# Editing a minibinder against streptothricin hydrolase

The target was streptothricin hydrolase from the Terrabacteria group, possibly a single domain of it.

Target sequence: MSKKTALLIIDVQVAMFAGEEGDLYNADRVLNNICTLLKRARSSKTAVIFIQHTDKDGEFQKGKATWQLHPRLHPQENEKVIEKTTWDSFYNTGLEEELKRQGIEKLIIAGMQTEFCLDTTCRRAFSMGYDNILVSDAHSTFDGEILSADQIIKHHNNVLGGRFVQLKSTDEVEF

Starting binder sequence: NEMEEKLEEAYEILVALGKLLAKLKKKGEDDEEIKELYEEADEEYLKVLKEFREFEKEMEEEF

Co-folded model of the target and the binder:
């Protein structure tokens, strides 16, 4: 018996690729993987939901070019775009209501940043009772002050996998 | 097509300026002229994006 699934794409916005924070680790490959997930989800008629981070000012200020979803995502009319203002995609957003409306019980999760919004949302989804797949090669971040982006990504895959999410690569995800 | 190329060009200019600002930030430098160019590129991208979305909507409505 398969659970109804949604692909959840977190904060894949122009600022992550063109912003002042620097170079997103493995940006081209991660974006290609996310586009592959989107193509496969759409072909199988799997629900797609985008999370869009919004700040009062800066590169994530609503209405700026850097705030826009990355142009390669091509959101469809039947795919919801849900704004958030914190690191938790569920906190004070319509995400839970939308998932319930669609009868979603399983999430396939990709996006940015590995140690912030991605991490927070994975843990929150687990606590709310969703079955979660984290796409191990479809999330990324920037070099931090203490750890490199590569270390952060590997660490989070190791910590989240088998505990809060099932870990699968882009090629291993089934729709 | 011409609209997709225009959008891609506007995106690439925005990316190039953003990367320049990131490099300057790591050096501890602040360049107001480059910041202004970045803001102008942001506005141009939005203008082109709006035109692109209107083009896509018109193509869908014709069928």
């Amino acid at each position: 018996m398969s659970k109804k699934t949604a692909l959840l794409i977190i904060d894949v916005q122009v600022a992550m690729f063109a912003g002042e924070e620097g170079d997103l680790y493995n940006a081209d490959r991660v974006l290609n993987n996310i586009c592959t997930l989107l193509k496969r989800a759409r072909s199988s008629k799997t629900a797609v939901i985008f999370i869009q981070h919004t700040d009062k000012d800066g590169e994530f200020q609503k209405g700026k070019a850097t705030w826009q979803l990355h142009p390669r995502l091509h959101p469809q009319e039947n795919e919801k775009v849900i704004e958030k203002t914190t690191w938790d995609s569920f906190y004070n957003t319509g995400l839970e209501e939308e998932l319930k409306r669609q009868g979603i019980e399983k999430l396939i999760i990709a996006g940015m940043q590995t140690e912030f919004c991605l991490d927070t949302t994975c843990r929150r989804a687990f606590s709310m009772g969703y079955d979660n797949i984290l796409v191990s090669d479809a999330h990324s971040t920037f070099d931090g002050e203490i750890l490199s982006a590569d270390q952060i990504i590997k660490h989070h895959n190791n910590v989240l996998g088998g505990r809060f999410v099932q870990l699968k690569s882009t090629d291993e995800v089934e729709f | 097509n011409e609209m997709e190329e225009k959008l891609e060009e506007a995106y690439e200019i925005l990316v190039a300026l953003g990367k320049l600002l990131a490099k300057l930030k790591k050096k501890g430098e602040d360049d107001e002229e480059i910041k202004e160019l970045y803001e102008e590129a942001d506005e141009e991208y939005l203008k082109v994006l709006k035109e692109f979305r209107e083009f896509e909507k018109e193509m869908e409505e014709e069928f």

All structures here, and all gains, losses and ties in binding, were computed rather than measured.

## Mutant 1: Leu14Phe

Leu14Phe, in the binder's first helix, reduced predicted binding. Leucine had only grazed target Val14, Ala18, Ala65 and Thr66, whereas the larger ring packed against all but Ala18. Elsewhere, however, binder Ala22, Tyr38 and Asp42 lost contacts with target Glu20, Glu59 and Lys64, respectively, which may have outweighed that gain. The starting design remained the incumbent, the best so far.

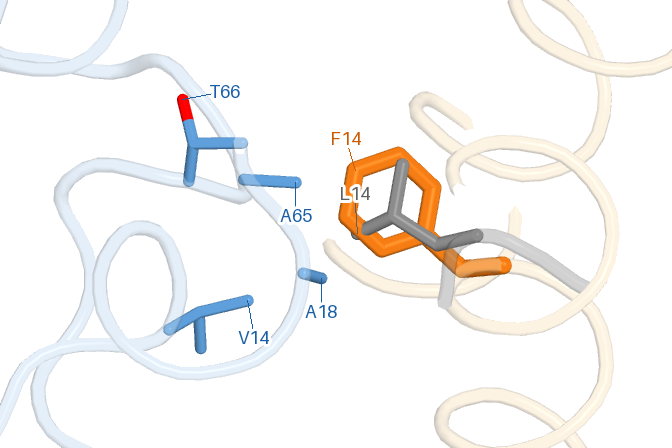
Leu14Phe beside target Val14, Ala18, Ala65 and Thr66, with the old side chain gray, the new one orange and target residues blue. Only one of the repeated predictions is pictured each time, with dashes for its possible hydrogen bonds; some don't hold up in repeat predictions, and the text doesn't count them.

## Mutant 2: Gly18Ala

With Gly18Ala, also in the first helix, the modelled interaction got stronger. Glycine had brushed target residues 18 to 20; the added methyl group rested on target Ala18. Binder Leu14 and Lys19 gained packing, while Val15, Ala22 and Tyr38 lost contacts. Alanine probably filled a small gap, and it also favors a helix more than glycine does. This mutant became the incumbent.

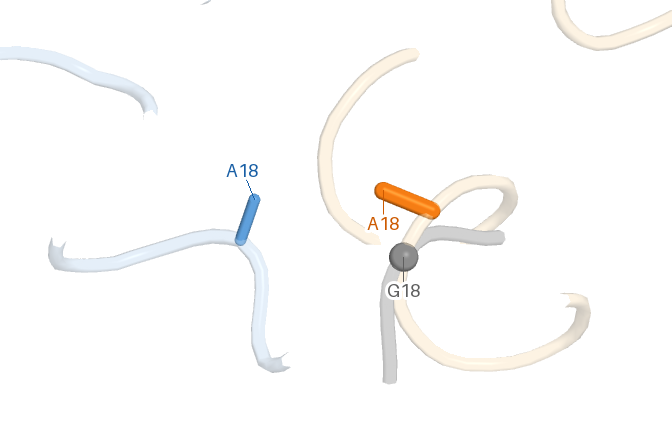
Gly18Ala beside target Ala18.

## Mutant 3: Ala18Met

Ala18Met sharply reduced predicted binding. Methionine still touched target Ala18 and also reached Thr66, but binder Leu14 came off target Ala65, and binder Lys19 lost its backbone hydrogen bond to target Ala18. The site seemed to have room for a methyl group, with a longer side chain displacing neighboring contacts.

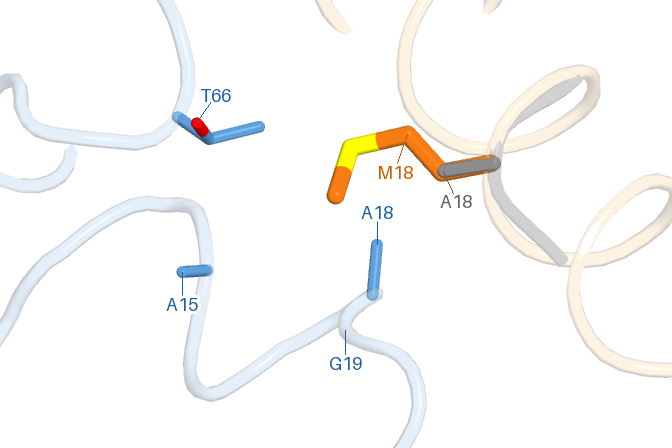
Ala18Met with target Ala15, Ala18, Gly19 and Thr66.

## Mutant 4: Lys19Trp, Lys25Arg, Phe52Ser

Together, Lys19Trp, Lys25Arg and Phe52Ser made the modelled interaction much weaker, and no reliable bound structure emerged. In the incumbent, binder Lys19 had lain against target Ala18 and Gly19, Lys25 near target Glu20, and Phe52, in the second helix, against target His74. Crowding by tryptophan or loss of the phenyl ring could each have contributed.

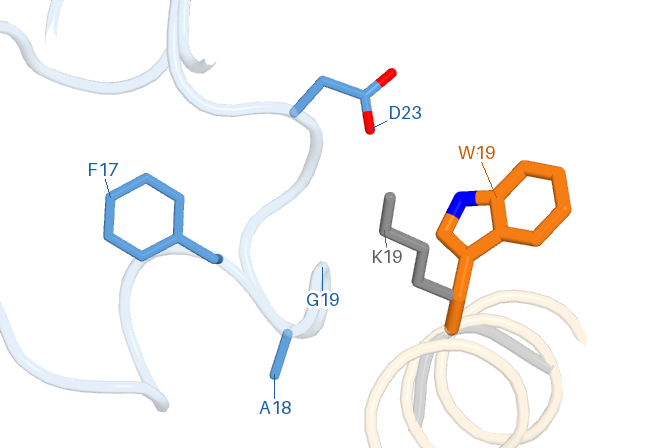
Lys19Trp, laid onto the incumbent's pose, with target Phe17, Ala18, Gly19 and Asp23.

## Mutant 5: Tyr11Leu, Glu60Gln

Predicted binding fell with Tyr11Leu and Glu60Gln. In the first helix, leucine kept tyrosine's packing on target Val14 and Pro71 but lost both the packing and the hydrogen bond with His70. In the second, glutamine removed a negative charge near target Glu77 and hydrogen-bonded to Gln76. Binder Glu56 gained a hydrogen bond and Lys19 lost one. Losing His70 was a plausible cause, though the edits were not separated.

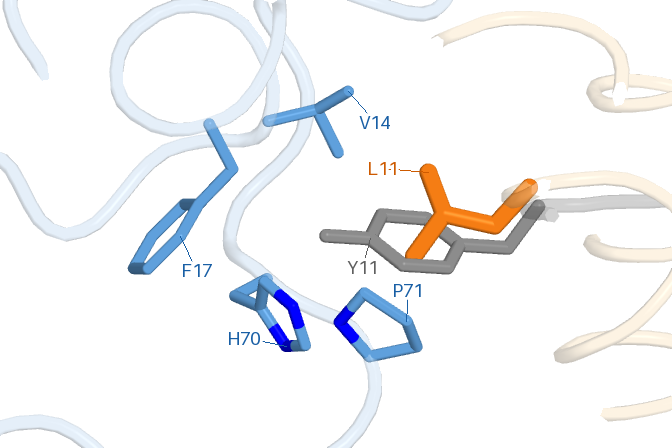
Tyr11Leu with target Val14, Phe17, His70 and Pro71.

## Mutant 6: Tyr11Arg, Leu49Phe

The pairing of Tyr11Arg with Leu49Phe greatly reduced predicted binding, leaving the binder's placement uncertain. Arginine replaced the ring against target Val14, His70 and Pro71 with a flexible, charged chain, while phenylalanine added bulk where binder Leu49 had met target Gln68. Either might have fitted poorly.

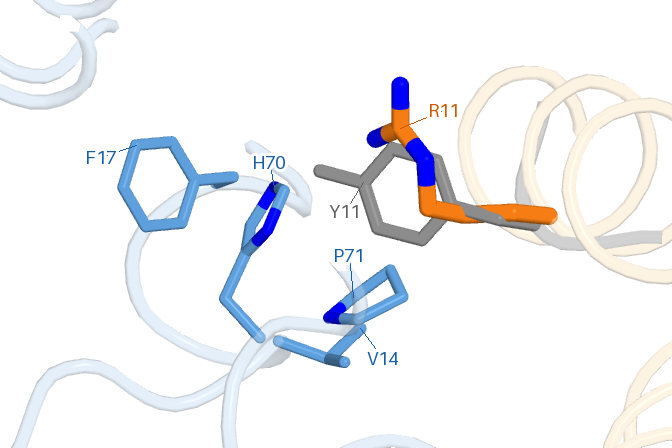
Tyr11Arg, overlaid on the incumbent's pose, with target Val14, Phe17, His70 and Pro71.

## Mutant 7: Tyr11Phe, Ala18Tyr, Leu46Ile

The modelled interaction became far weaker with Tyr11Phe, Ala18Tyr and Leu46Ile, and no dependable pose was found. Phenylalanine lacked tyrosine's hydroxyl for bonding to target His70, and isoleucine reshaped a second-helix side chain lying on target Ala65 and Gln68. Since methionine alone had been costly at binder position 18, a tyrosine there was a strong suspect too.

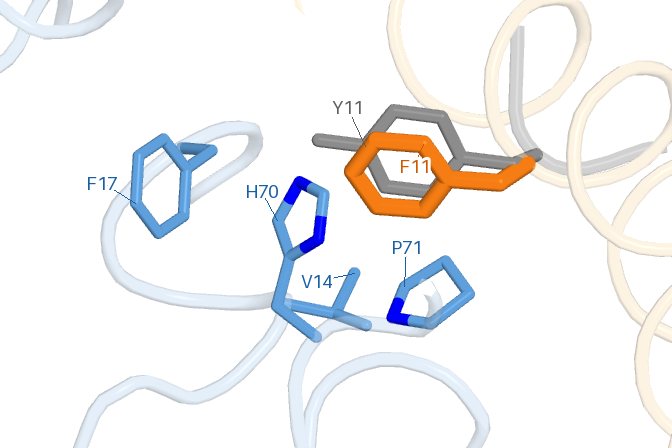
Tyr11Phe with target Val14, Phe17, His70 and Pro71.

## Mutant 8: Tyr45Met

Tyr45Met, in the second helix, cut predicted binding severely. Tyrosine had packed against target Ala65 and Gln68; with methionine, the binder could not be placed with confidence. Because this edit stood alone, it suggested that the broad, rigid ring supplied support that a flexible hydrophobic chain could not.

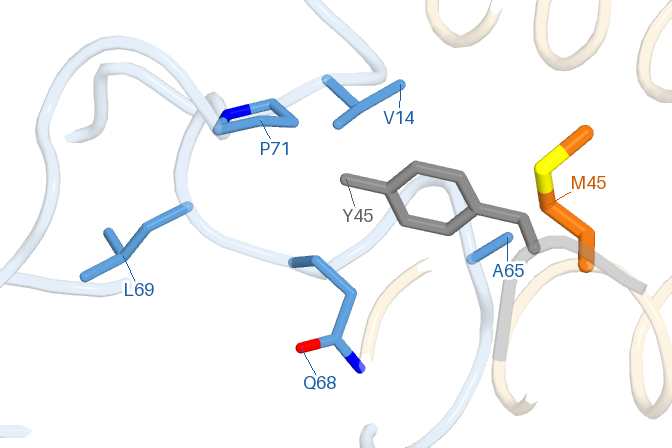
Tyr45Met with target Val14, Ala65, Gln68, Leu69 and Pro71.

## Mutant 9: Leu46Trp

Under Leu46Trp, the modelled interaction got much weaker. Leucine had sat against target Ala65 and Gln68, and the mutant yielded no trustworthy complex. Tryptophan was probably too large for this closely packed spot.

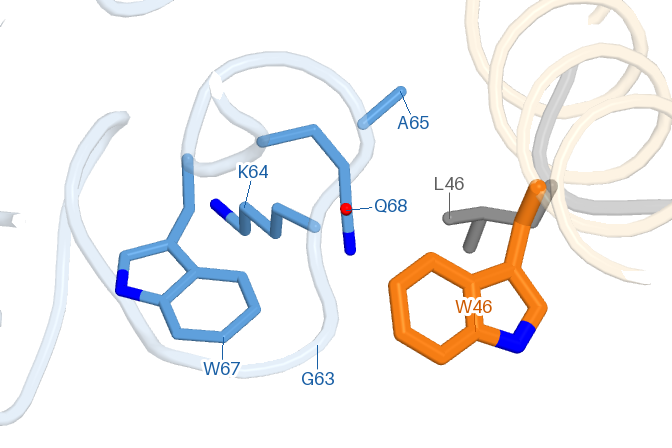
Leu46Trp with target Gly63, Lys64, Ala65, Trp67 and Gln68.

## Mutant 10: Leu7Ile, Leu14Phe, Glu56Met

Leu7Ile, Leu14Phe and Glu56Met together improved predicted binding. Phenylalanine extended leucine's contact with target Ala65 to Val14 and Thr66. Isoleucine loosened the contact with target Pro71, and neither residue at position 56 touched the target consistently. Binder Glu60 gained packing on target Gln76 and a hydrogen bond to the Glu77 backbone, while binder Lys19 and Asp42 lost contacts.

Leu14Phe alone had hurt the starting design, so either its value depended on context or its companions supplied the gain. All three edits passed into the new incumbent.

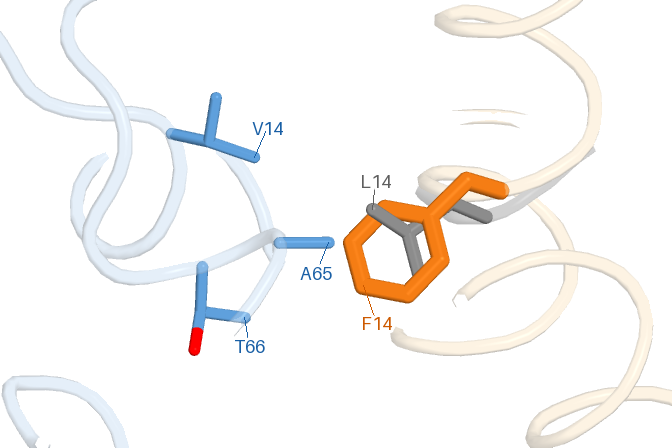
Leu14Phe with target Val14, Ala65 and Thr66.

## Mutant 11: Lys19Met, Lys25Ser, Lys26Tyr

Predicted binding dropped steeply with Lys19Met, Lys25Ser and Lys26Tyr, and the pose became unreliable. Binder Lys19 had made a backbone hydrogen bond with target Ala18, Lys25 had formed a salt bridge with target Glu20, and Lys26 had skirted that same glutamate. Removing positive charge beside an acidic loop was a likely cost, though no single edit could be blamed.

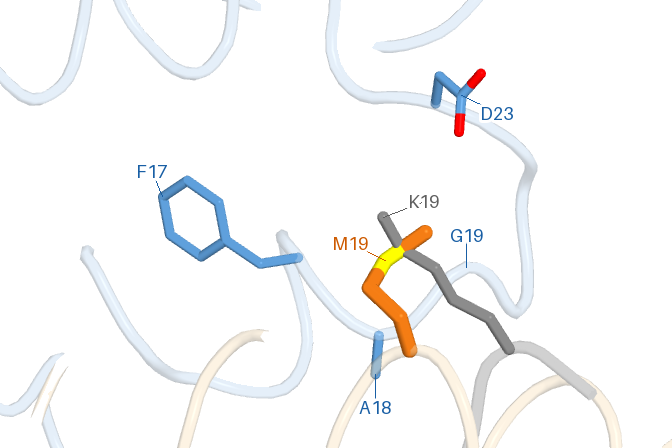
Lys19Met, laid onto the incumbent's pose, with target Phe17, Ala18, Gly19 and Asp23.

## Mutant 12: Glu8Met, Asp42Glu

Glu8Met and Asp42Glu strengthened the modelled interaction. In the first helix, methionine packed on target Pro71 and Arg72, where glutamate had made no lasting contact. In the second, aspartate had only grazed target Ala65, while the longer glutamate packed against it and hydrogen-bonded to its backbone. Hydrophobic cover and extra reach could both have helped, and this mutant took over as the incumbent.

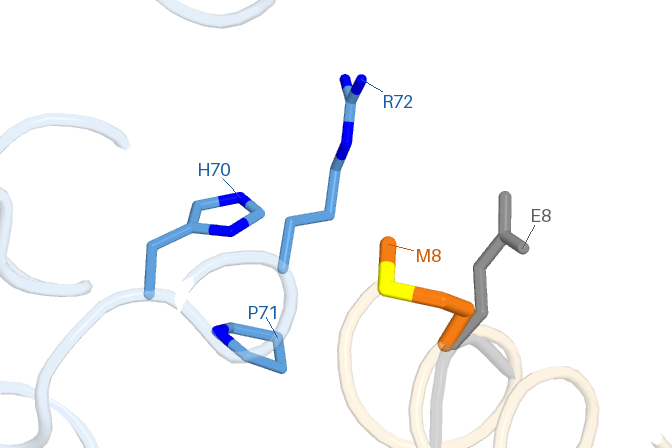
Glu8Met with target His70, Pro71 and Arg72.

## Mutant 13: Glu12Tyr, Phe14Leu, Phe63Asn

Glu12Tyr, Phe14Leu and Phe63Asn left predicted binding essentially unchanged. Binder positions 12 and 63 had no consistent target contact before or after. Leucine retained target Ala65 but gave up Val14 and Thr66, suggesting that the ring's extra contacts were dispensable here. The incumbent stayed.

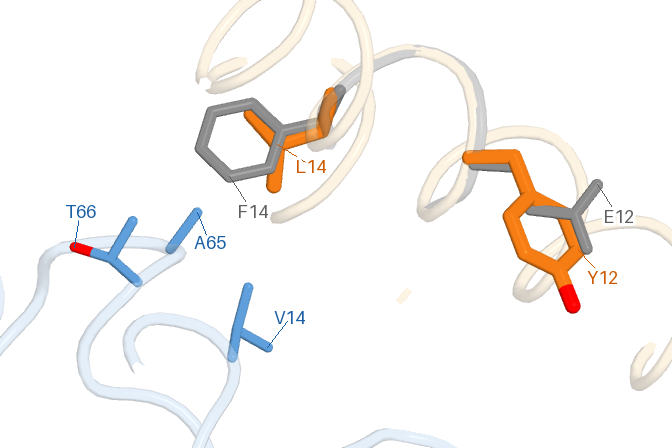
Phe14Leu and Glu12Tyr, with target Val14, Ala65 and Thr66.

## Mutant 14: Phe14Ile, Leu49Gln

The modelled interaction got weaker with Phe14Ile and Leu49Gln. Isoleucine lost target Val14 and Thr66 and scarcely reached Ala65. Glutamine kept leucine's packing on target Gln68 and added a hydrogen bond, but binder Arg53 lost its own bond to that residue. Binder Ala18 also came off target Ala18, although Lys19 gained packing nearby. The new hydrogen bond may simply have replaced an old one while hydrophobic contact declined.

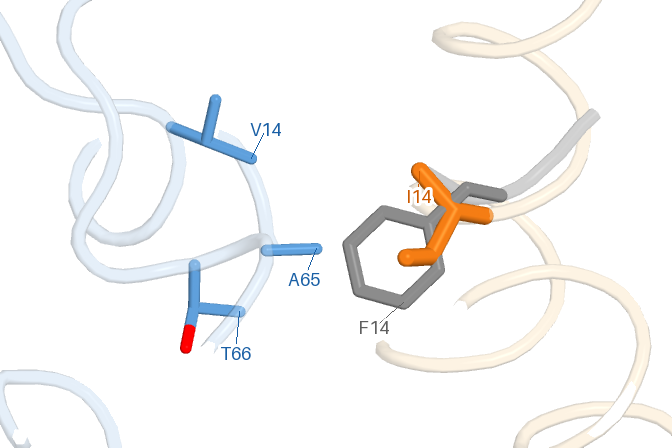
Phe14Ile with target Val14, Ala65 and Thr66.

## Mutant 15: Ala16Gly, Glu39Asp, Phe52Tyr

With Ala16Gly, Glu39Asp and Phe52Tyr, predicted binding was about the same. Binder positions 16 and 39 stayed out of steady contact, and tyrosine lay on target His74 as phenylalanine had, so keeping a ring apparently sufficed. Binder Lys19 gained packing on target Ala18 without evident benefit, and the incumbent was retained.

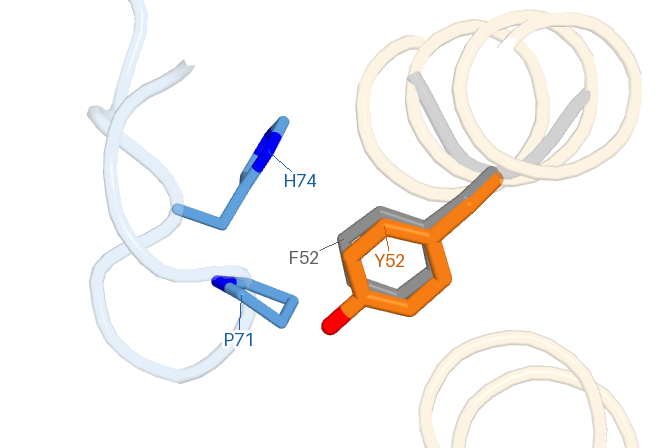
Phe52Tyr with target Pro71 and His74.

## Mutant 16: Tyr11Gln, Tyr38Leu, Leu46Val

Tyr11Gln, Tyr38Leu and Leu46Val reduced predicted binding heavily, with no credible pose. Binder Tyr38 had only brushed target Thr66. The other edits removed the ring against target Val14, His70 and Pro71 and shortened the side chain on Ala65 and Gln68, so both patches may have been underfilled.

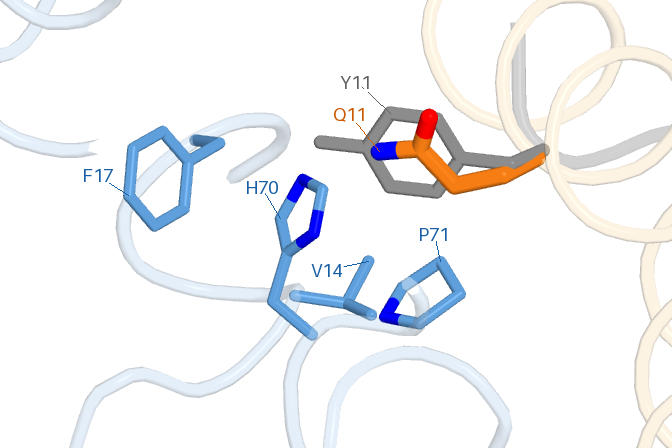
Tyr11Gln with target Val14, Phe17, His70 and Pro71.

## Mutant 17: Glu42Arg, Arg53His

A far weaker modelled interaction followed Glu42Arg and Arg53His, both in the second helix. Arginine still packed on target Ala65 but lost glutamate's backbone hydrogen bond, consistent with swapping an acceptor for a donor. The shorter histidine lost arginine's bond to target Gln68. Binder Leu46 also left Gln68, and new packing by Lys19 on target Ala18 evidently did not compensate.

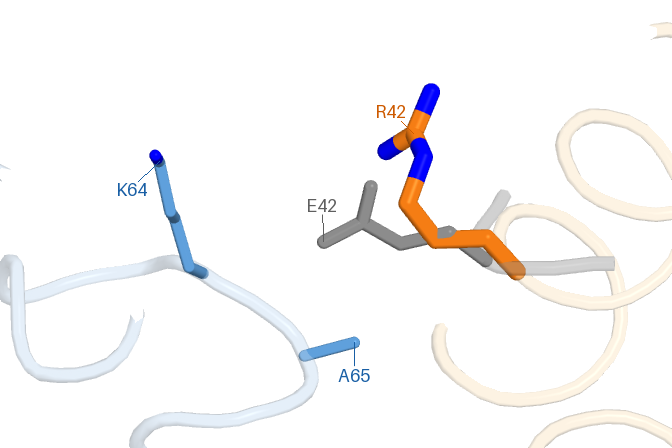
Glu42Arg with target Lys64 and Ala65.

## Mutant 18: Tyr11Thr, Tyr38His, Glu60Arg

Predicted binding was greatly reduced by Tyr11Thr, Tyr38His and Glu60Arg, and no convincing complex formed. Threonine was probably too short to span target Val14, His70 and Pro71, whereas binder Tyr38 had little contact to lose. Arginine removed a like-charge pairing with target Glu77, but also replaced a residue that had packed on Gln76 and bonded to the Glu77 backbone.

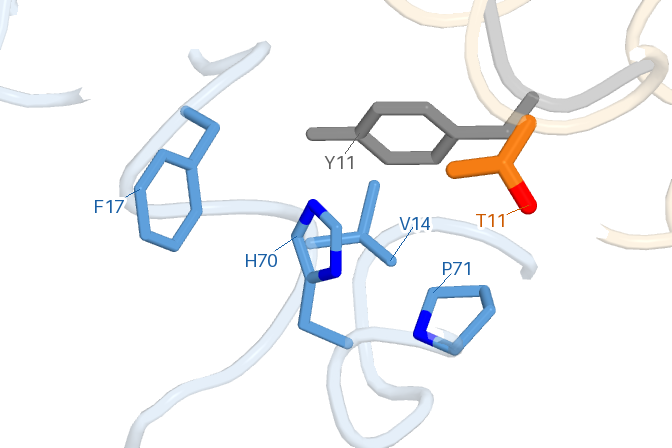
Tyr11Thr with target Val14, Phe17, His70 and Pro71.

## Mutant 19: Tyr11Arg, Phe52Glu, Lys57Arg

Tyr11Arg, Phe52Glu and Lys57Arg weakened the modelled interaction greatly and left the pose unresolved. Charged side chains replaced the ring on target Val14, His70 and Pro71 and the ring on His74. Those losses probably mattered more than the conservative edit at binder Lys57, which had hardly touched target Glu77.

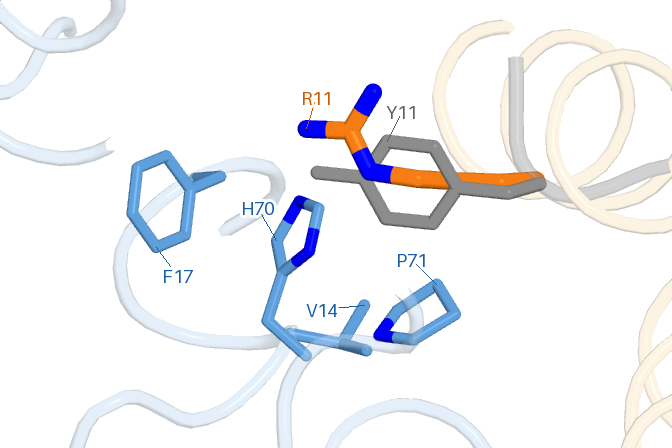
Tyr11Arg with target Val14, Phe17, His70 and Pro71.

## The final design

Mutant 12 was the best overall, carrying Leu7Ile, Glu8Met, Leu14Phe, Gly18Ala, Asp42Glu and Glu56Met. Its predicted binding was much improved over the start, and its interface was modelled with confidence.

Final binder sequence: NEMEEKIMEAYEIFVALAKLLAKLKKKGEDDEEIKELYEEAEEEYLKVLKEFREFMKEMEEEF

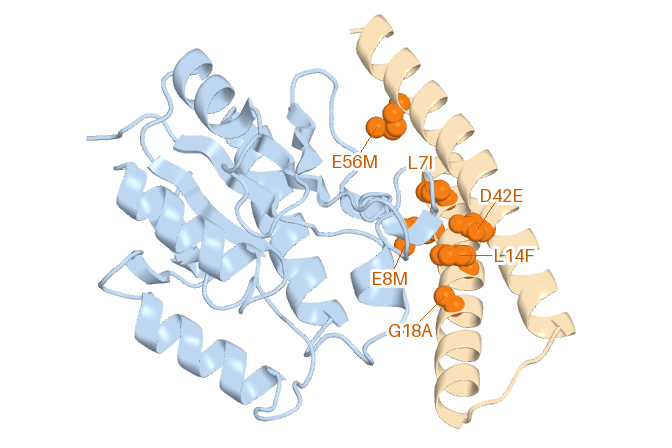
The final complex, with the target pale blue, the binder pale orange and side chains that differ from the start as orange spheres.

## What this target wants from a binder

On the binder's first helix, the predictions favored Tyr11 against target Val14, His70 and Pro71. Every mutant replacing it fared worse, although each carried other edits. Position 18 favored alanine over glycine or methionine, and position 14 accommodated phenylalanine or leucine near target Ala65. The favored design also placed Met8 on target Pro71 and Arg72, and Lys25 opposite Glu20.

On the second helix, the predictions favored the Tyr45 ring and a medium-sized Leu46 around target Ala65 and Gln68, supported by Leu49. They also favored hydrogen bonds from binder Glu42 to the target Ala65 backbone and from binder Arg53 to target Gln68, though neither was tested alone. Phenylalanine or tyrosine at position 52 suited target His74, which binder Met56 also touched in the final model.

The clearest things to avoid were bulk at binder positions 18 and 46 and loss of the ring at 45. Combinations that removed the ring at 52, the lysines at 19, 25 and 26, or the polar pair at 42 and 53 were also strongly disfavored. Extra contacts from one side chain did not ensure better predicted binding when others were lost around it.